# Reviewing an antibody Fv against a Mitsuokella LexA family protein

One arginine stands out at this site on the target, a LexA family protein from Mitsuokella. Its backbone pairs with the starting Fv's CDR-H3, while its side chain forms a salt bridge with CDR-H1. All structures and binding effects here are computed, not measured.

Target: MISGKFFALRVCGHSMEPRIQEGDVVIVRRQNYVENGEIAIVLIDGEEATAKEVKESADGITLIGHNTAVYTPHFYSAQEVKNLPVQIIGRVVQSIRKF

Starting Fv: VH: EVQLVESGGGLVQPGGSLRLSCAASGFTLGDYYMHWVRQAPGKGLEWVASILPLAELISYADSVKGRFTISADTSKNTAYLQMNSLRAEDTAVYYCARKPLPKVDYSDSITGLDYWGQGTLVTVSS VL: DIQMTQSPSSLSASVGDRVTITCRASQSIRKYLAWYQQKPGKAPKLLIYSASTLQSGVPSRFSGSRSGTDFTLTISSLQPEDFATYYCQQSYRPPPLTFGQGTKVEIK

Predicted starting complex, target first:
């Protein structure tokens, strides 16, 4: 369910460990931007959504995982952001983990 | 095996109230979207309300806002629909259904309503 | 809000026929459309999600496809148990969950 400004996703994979672990549920505020250092849901090439820390500059966008053993930071140039495209679709505002 | 069982339907006068229950078994209700979908006699399917209990994300169809309240009791693995100020146009079979959460980094993660209950009839008439 | 328009509203067919039902979204929902089958007196049953992915346990004679905002459910060889009403539903942006008005498939 998405209630206007928010939606929820289940985390698959390990790129944001230890802070966000596989099986966690993230609550996402629907918006097309984040501040540097915030965690975004990013849609790449219109097909797959990924949860990453975002660092924006005039030259492009860098997606940063919190588990560098699994994910090396990936830079997308301003041209790639436009052409793939690379789209921020929300900001992660909460993670929920059941033990 | 996953099951959903609705209960609480019946005959009620306009302006009256009913509380529907959706008892879940075979899964933990709290981290699935739970939906109420109704079907008036001879008509199509109409979404009514949704809850994700884990995050308390709740939404309603415009036709029921202010009159219906969706809730869940995770200790009883049960979702509820409190229906107040009932009108004749609320007459329908009410289904509960579940939807898995979409996943990040996983294709084809957005599914449909994969399990439904049998439905419970609500009749609102004088 | 996203509107889902199904066509036809009903059709008559014989066992063995190829049956096609269409559903159009009023705006892009990408591939995120589900199809349901409902028999009289029963709850709907999920057949297909993400436009073309069969739900577990659904016979392979059912298939789905997408062209832009137009979606198609096909039954390649209609069986007696397939006489039912079929609904599409957008799964892209709830709320609201939006269903098509239904297509009744009847015996000829």
């Amino acid at each position: 369910m998405i209630s206007g400004k928010f939606f929820a996703l289940r985390v698959c994979g390990h790129s944001m460990e230890p802070r966000i672990q596989e099986g966690d549920v993230v609550i996402v505020r629907r918006q097309n931007y984040v501040e540097n250092g915030e965690i975004a849901i990013v849609l790449i090439d219109g097909e797959e959504a990924t949860a990453k820390e975002v660092k924006e500059s005039a030259d492009g966008i860098t997606l940063i995982g919190h588990n560098t053993a699994v994910y090396t930071p990936h830079f997308y140039s301003a041209q790639e952001v436009k052409n793939l495209p690379v789209q921020i679709i929300g900001r992660v505002v909460q993670s929920i983990r059941k033990f | 095996e996953v099951q959903l069982v609705e209960s609480g339907g019946g005959l009620v006068q306009p302006g009256g109230s009913l509380r529907l229950s959706c008892a879940a078994s075979g899964f933990t209700l709290g981290d699935y979207y739970m939906h109420w979908v109704r079907q008036a006699p001879g008509k199509g399917l109409e979404w009514v309300a949704s809850i994700l209990p884990l995050a308390e994300l709740i939404s309603y169809a415009d036709s029921v806002k202010g009159r219906f309240t969706i809730s869940a009791d995770t200790s009883k693995n049960t979702a509820y629909l409190q229906m107040n100020s009932l009108r004749a146009e609320d007459t329908a079979v009410y289904y509960c259904a579940r939807k898995p959460l979409p996943k990040v980094d996983y294709s084809d993660s957005i599914t449909g309503l994969d399990y439904w209950g049998q439905g419970t009839l609500v009749t609102v008439s004088s | 809000d996203i509107q889902m328009t199904q066509s036809p509203s009903s059709l008559s067919a014989s066992v063995g026929d190829r049956v096609t039902i269409t559903c159009r979204a009023s705006q892009s929902i990408r591939k995120y459309l589900a199809w349901y089958q409902q028999k009289p007196g029963k709850a709907p049953k999920l057949l297909i999600y993400s436009a073309s992915t069969l739900q577990s346990g659904v016979p392979s004679r059912f298939s789905g496809s997408r062209s832009g905002t137009d979606f198609t459910l096909t039954i390649s060889s209609l069986q007696p148990e397939d006489f039912a009403t079929y609904y599409c539903q957008q799964s892209y942006r709830p709320p609201p969950l939006t269903f098509g008005q239904g297509t009744k498939v009847e015996i000829k």

Numbering is sequential along each chain. Binder residues carry VH or VL, and unprefixed residues are the target's. Each step mutates the incumbent, the best design so far.

## Step 1: VH p.Leu101Ile / VL p.Pro95Asp

VH Leu101 in CDR-H3 rests against Arg10 and Val25; VL Pro95 in CDR-L3 grazes Gly4. Predicted binding improves, and this pair enters the incumbent. The isoleucine adds Ala8 and Leu9, and the aspartate meets Lys5, so both shape and charge may contribute. VH Asp31 switches its salt bridge from Arg10 to Lys98, and VH Ile58 loses its backbone hydrogen bond to Ser3.

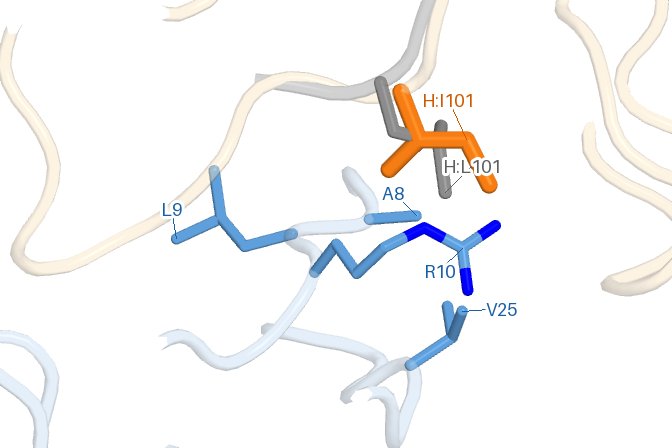
VH p.Leu101Ile beside Ala8, Leu9, Arg10 and Val25, with the old side chain gray, the new orange and target residues blue. The close-ups each come from a single predicted structure, whose polar contacts are dashed; a bond that most other predictions lack is treated as absent in the text.

## Step 2: VL p.Asp95Pro

VL Asp95, against Lys5, reverts to proline. Our model suggests that this hinders recognition, so aspartate stays. Proline makes no lasting contact, implying that an acid beside Lys5 is useful.

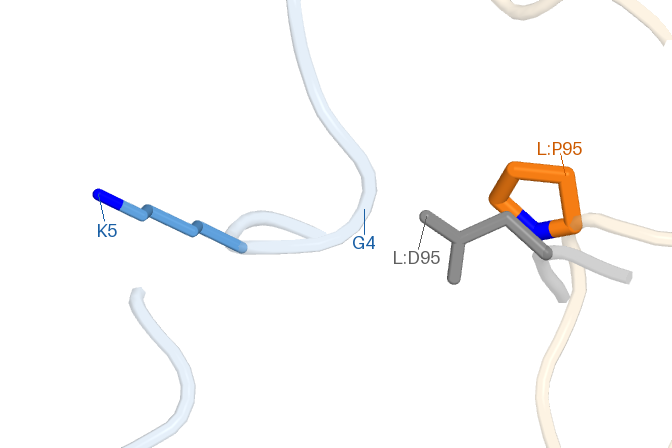
VL p.Asp95Pro with Gly4 and Lys5.

## Step 3: VH p.Tyr33Asp / VH p.Leu54Ile

VH Tyr33 in CDR-H1 hydrogen-bonds to the Ala8 backbone; VH Leu54 in CDR-H2 covers Val25 and Ile96. Computed binding is essentially unaltered, and the incumbent stands. The aspartate has no stable partner, the isoleucine adds Lys98, and VH Asp105 gains a salt bridge to Lys52. Losses and gains may cancel.

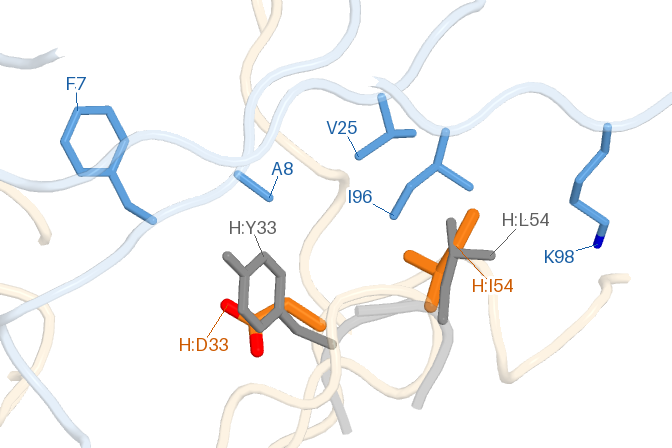
VH p.Tyr33Asp / VH p.Leu54Ile with Ala8, Val25, Ile96 and Lys98.

## Step 4: VH p.Leu54Phe / VH p.Val104Arg

VH Leu54 contacts Val25 and Ile96; VH Val104 in CDR-H3 touches Leu9 and Thr50 and pairs backbones with Arg10. The complex is predicted to form far less readily, and both mutations are dropped. No reliable pose emerges. Either larger side chain could crowd the interface.

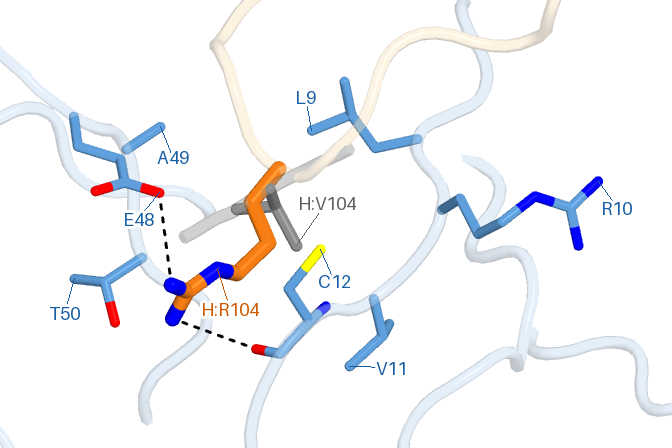
VH p.Val104Arg with Leu9, Arg10 and Thr50.

## Step 5: VH p.Ile101Tyr / VH p.Asp105Met

VH Ile101 lies against Ala8, Leu9, Arg10 and Val25; VH Asp105, also in CDR-H3, hydrogen-bonds to Thr50 and pairs backbones with Ala49. Grafting on these mutations greatly loosens the modelled grip, so neither is kept. The Fv cannot be placed with confidence; tyrosine may be too bulky.

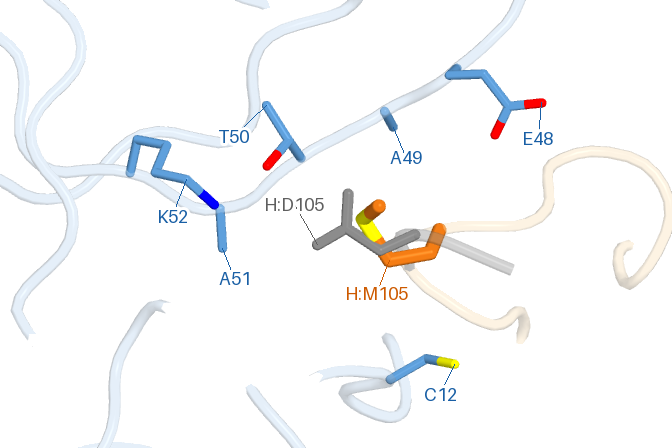
VH p.Asp105Met with Ala49, Thr50 and Lys52.

## Step 6: VH p.Asp105Glu

VH Asp105, bonded to Ala49 and Thr50, lengthens by a methylene. This binder is a comparable predicted hit and is not adopted. Glutamate keeps those bonds and adds a salt bridge to Lys52, perhaps too exposed to solvent to matter.

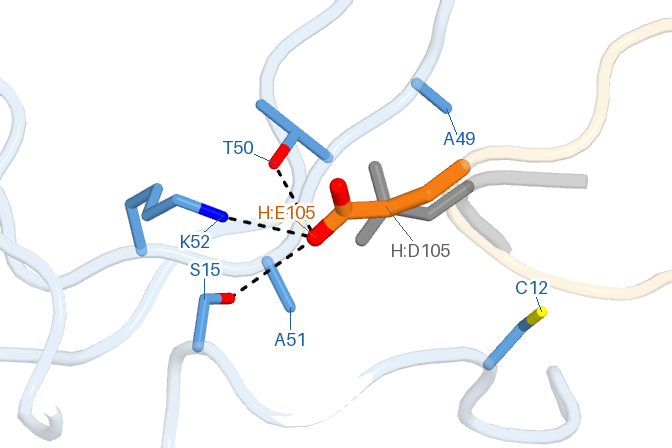
VH p.Asp105Glu with Ala49, Thr50 and Lys52.

## Step 7: VH p.Tyr33Arg / VH p.Ser107Gly

VH Tyr33 bonds to Ala8, while VH Ser107 in CDR-H3 has no persistent contact. Predicted binding deteriorates, leaving the incumbent in place. Arginine only brushes Phe6 and Phe7, and glycine finds no partner. Charge near nonpolar rings, or a floppier loop, could be responsible.

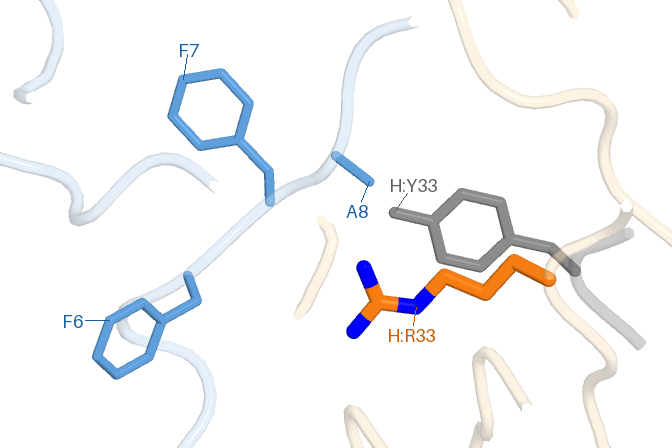
VH p.Tyr33Arg with Phe6, Phe7 and Ala8.

## Step 8: VH p.Asp105Phe / VL p.Asp95Ala

VH Asp105 engages Ala49 and Thr50; VL Asp95 meets Lys5. Our model suggests that replacing both hinders recognition, so they stay. Phenylalanine adds Cys12 and Glu48 but loses the Thr50 hydrogen bond, alanine gives up Lys5, and VH Leu57 leaves Phe6 and Phe7. Step 2 makes the missing VL acid a plausible contributor.

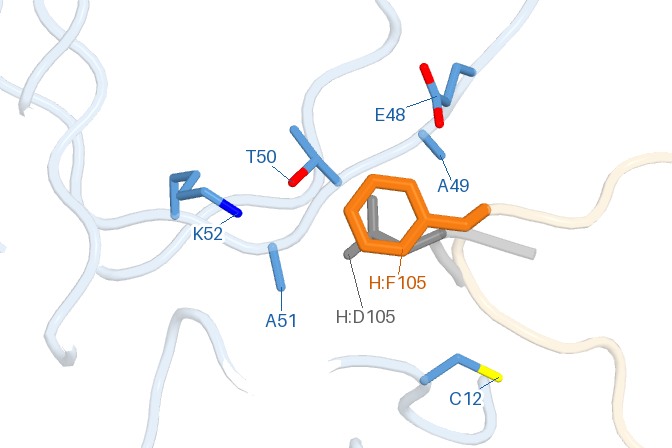
VH p.Asp105Phe with Cys12, Glu48, Ala49 and Thr50.

## Step 9: VH p.Leu52Phe

VH Leu52 in CDR-H2 just reaches Ala8. Computed binding is weaker with phenylalanine, and leucine remains. The ring presses against Ala8 and Val25; these added contacts do not explain the decline.

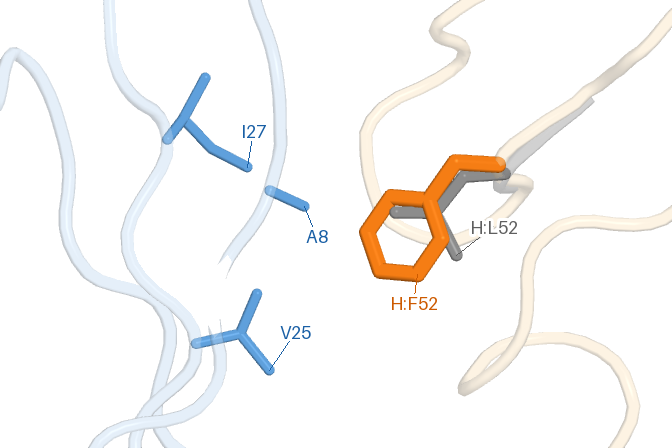
VH p.Leu52Phe with Ala8, Val25 and Ile27.

## Step 10: VH p.Leu54Asn

VH Leu54, on Val25 and Ile96, becomes polar. The complex is expected to form about as readily, and the incumbent stands. Asparagine skims Ile96 and Lys98, while CDR-H3 gains Ile41 and Cys12 and loses its Ala49 backbone bond. The leucine's packing appears dispensable.

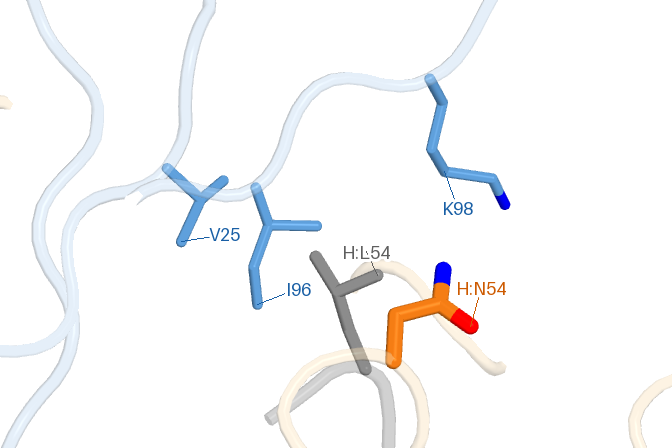
VH p.Leu54Asn with Val25, Ile96 and Lys98.

## Step 11: VH p.Tyr33Phe

VH Tyr33, hydrogen-bonded to Ala8, loses its hydroxyl. The modelled grip is about unchanged, so tyrosine stays. Phenylalanine lies against Ala8 without the bond, suggesting that the hydroxyl contributes little.

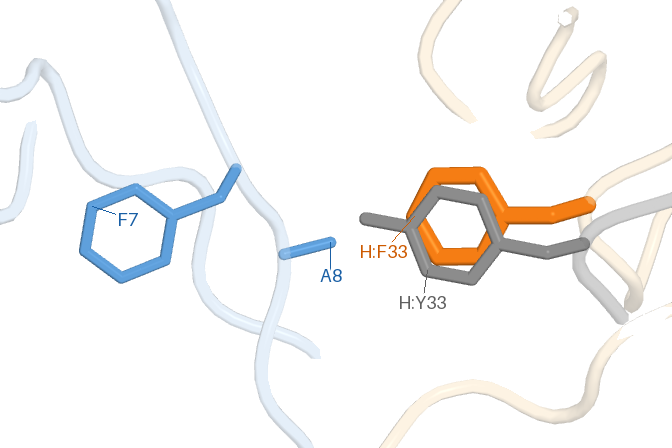
VH p.Tyr33Phe with Phe7 and Ala8.

## Step 12: VH p.Asp31Glu / VH p.Ile101Tyr

VH Asp31 in CDR-H1 pairs with Lys98; VH Ile101 contacts Val25 and the Arg10 strand. Predicted binding deteriorates sharply, and the pair is discarded. No dependable pose results. The tyrosine, shared with step 5, is the likelier cause, though neither step isolates it.

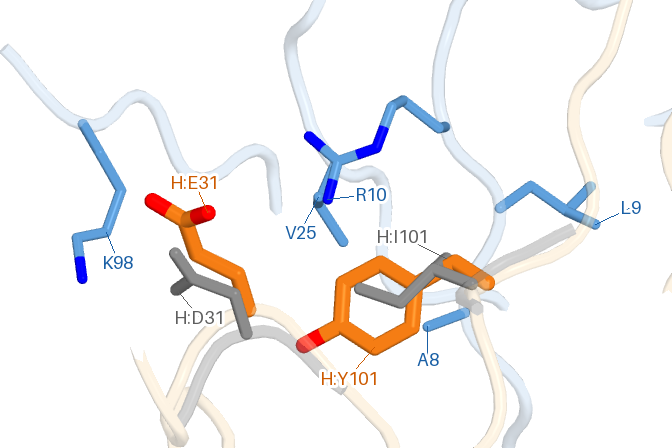
VH p.Asp31Glu / VH p.Ile101Tyr with Arg10, Val25 and Lys98.

## Step 13: VH p.Asp31Gly / VH p.Ile101Gln

The same positions, facing Lys98 and the Arg10 strand, become glycine and glutamine. Our model suggests that this severely hinders recognition; neither is retained. The pose is uncertain, but losing a salt bridge or burying an amide could be costly.

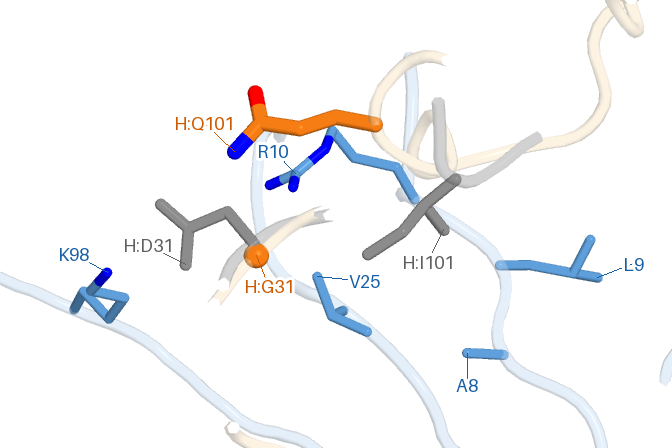
VH p.Asp31Gly / VH p.Ile101Gln laid onto the earlier design's pose, with Arg10, Val25 and Lys98.

## Step 14: VH p.Leu57Lys

VH Leu57 in CDR-H2 nestles against Phe6 and Phe7. Computed binding is far weaker with lysine, so leucine stays. Lysine merely grazes Phe6 and Ile27, probably because its charged tip suits this nonpolar patch poorly.

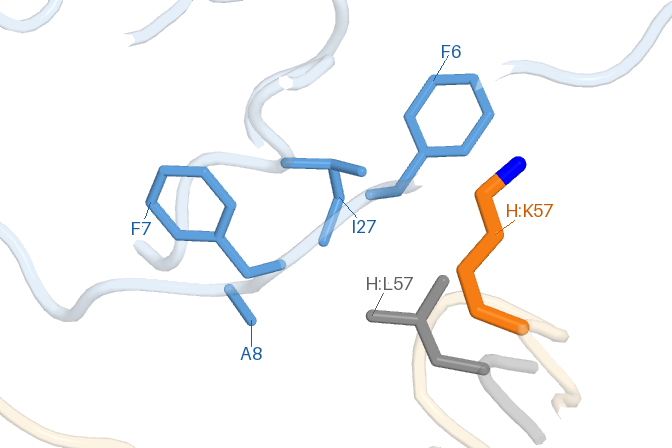
VH p.Leu57Lys with Phe6, Phe7 and Ile27.

## Step 15: VH p.Asp105Trp / VL p.Arg93Tyr

VH Asp105 bonds to Ala49 and Thr50; VL Arg93 in CDR-L3 abuts the target's like-charged Arg30. The complex is predicted to form less readily, and both mutations are dropped. Tyrosine keeps the Arg30 contact, while tryptophan shifts to Cys12 and bonds to its backbone. Leaving Ala49 and Thr50 may outweigh any relief of repulsion.

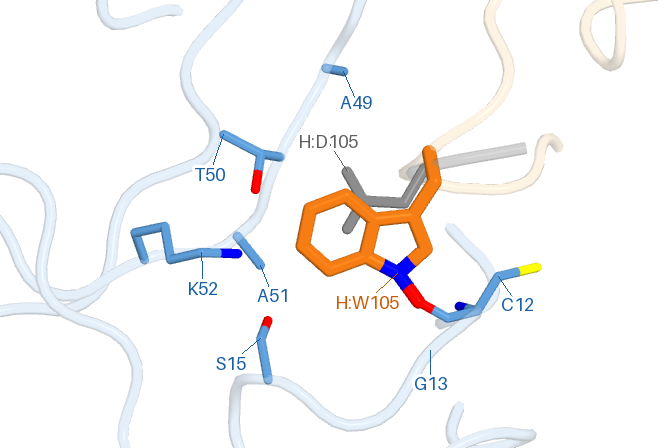
VH p.Asp105Trp with Cys12, Ala49 and Thr50.

## Step 16: VH p.Lys103Thr

VH Lys103 in CDR-H3 lightly touches Arg10. Grafting on threonine improves the modelled grip, making a new incumbent. Threonine settles against Cys12, VH Leu54 adds Lys98, and VL Arg30 bonds to the Glu47 backbone, although VH Asp105 loses its Ala49 bond. Removing positive charge beside Arg10 plausibly helps.

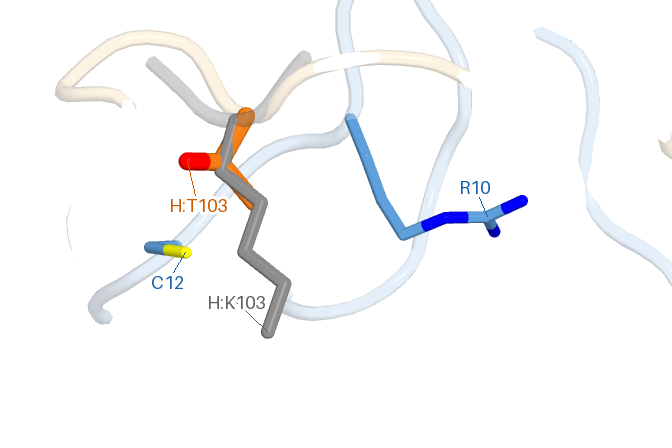
VH p.Lys103Thr with Arg10 and Cys12.

## Step 17: VH p.Leu54Trp / VH p.Leu57Val

VH Leu54 covers Val25, Ile96 and Lys98; VH Leu57 covers Phe6 and Phe7. This binder is a far weaker predicted hit and is set aside. Tryptophan keeps the same neighbours, but valine scarcely reaches Phe6 and Ile27. The lost packing echoes step 14, although tryptophan's bulk may contribute.

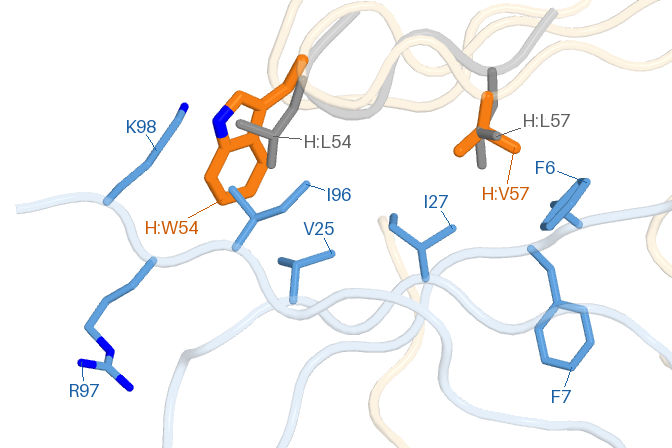
VH p.Leu54Trp / VH p.Leu57Val with Phe6, Phe7, Val25 and Ile96.

## Step 18: VH p.Leu29Ile

VH Leu29 in CDR-H1 makes no lasting target contact. Predicted binding holds steady, and the incumbent remains. Isoleucine also stays clear of the target, which may explain the tolerance despite some contacts shifting elsewhere.

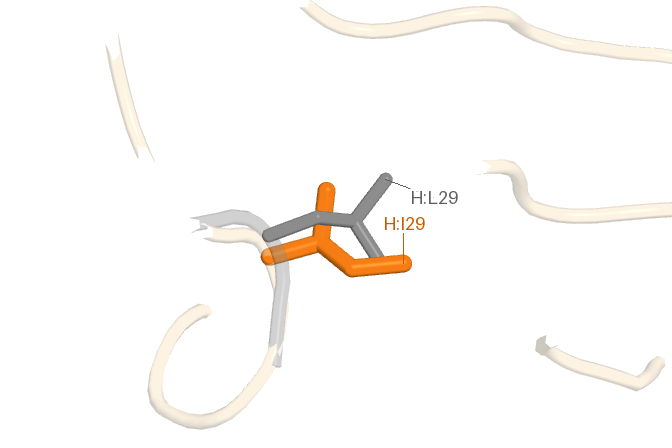
VH p.Leu29Ile, with no target residue near enough to draw.

## The resulting Fv

The best design carries VH p.Leu101Ile / VH p.Lys103Thr / VL p.Pro95Asp. It is predicted to bind far better than the start, with moderate confidence in its interface.

Final Fv: VH: EVQLVESGGGLVQPGGSLRLSCAASGFTLGDYYMHWVRQAPGKGLEWVASILPLAELISYADSVKGRFTISADTSKNTAYLQMNSLRAEDTAVYYCARKPIPTVDYSDSITGLDYWGQGTLVTVSS VL: DIQMTQSPSSLSASVGDRVTITCRASQSIRKYLAWYQQKPGKAPKLLIYSASTLQSGVPSRFSGSRSGTDFTLTISSLQPEDFATYYCQQSYRPDPLTFGQGTKVEIK

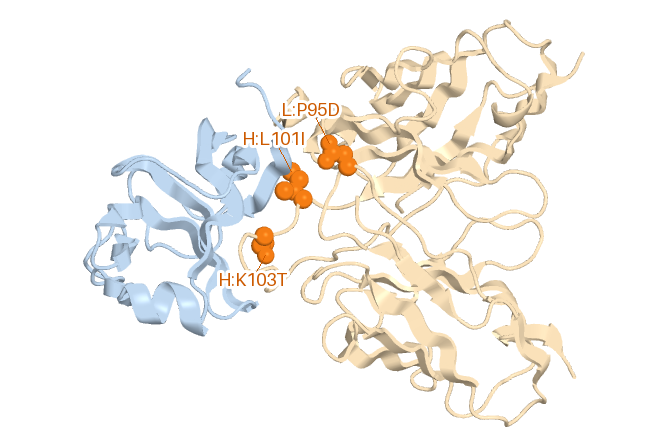
The final complex, with the target pale blue, the binder pale orange and side chains that differ from the start as orange spheres.

## What this target wants

The predictions favor a CDR-H3 that pairs backbones with Arg10 through VH Pro102 and VH Val104, with a compact aliphatic side chain at VH 101 and threonine rather than lysine at VH 103. They also favor leucine at VH 57 against Phe6 and Phe7, and aspartate at VL 95 beside Lys5.

There is modelled latitude for phenylalanine at VH 33, asparagine at VH 54 and glutamate at VH 105.

The predictions argue directly against lysine at VH 57, phenylalanine at VH 52 and proline at VL 95. Paired mutations cast less certain doubt on tyrosine or glutamine at VH 101, arginine at VH 33 or VH 104, valine at VH 57, aromatics at VH 54 and large hydrophobic residues at VH 105. Extra contacts alone do not ensure better predicted binding.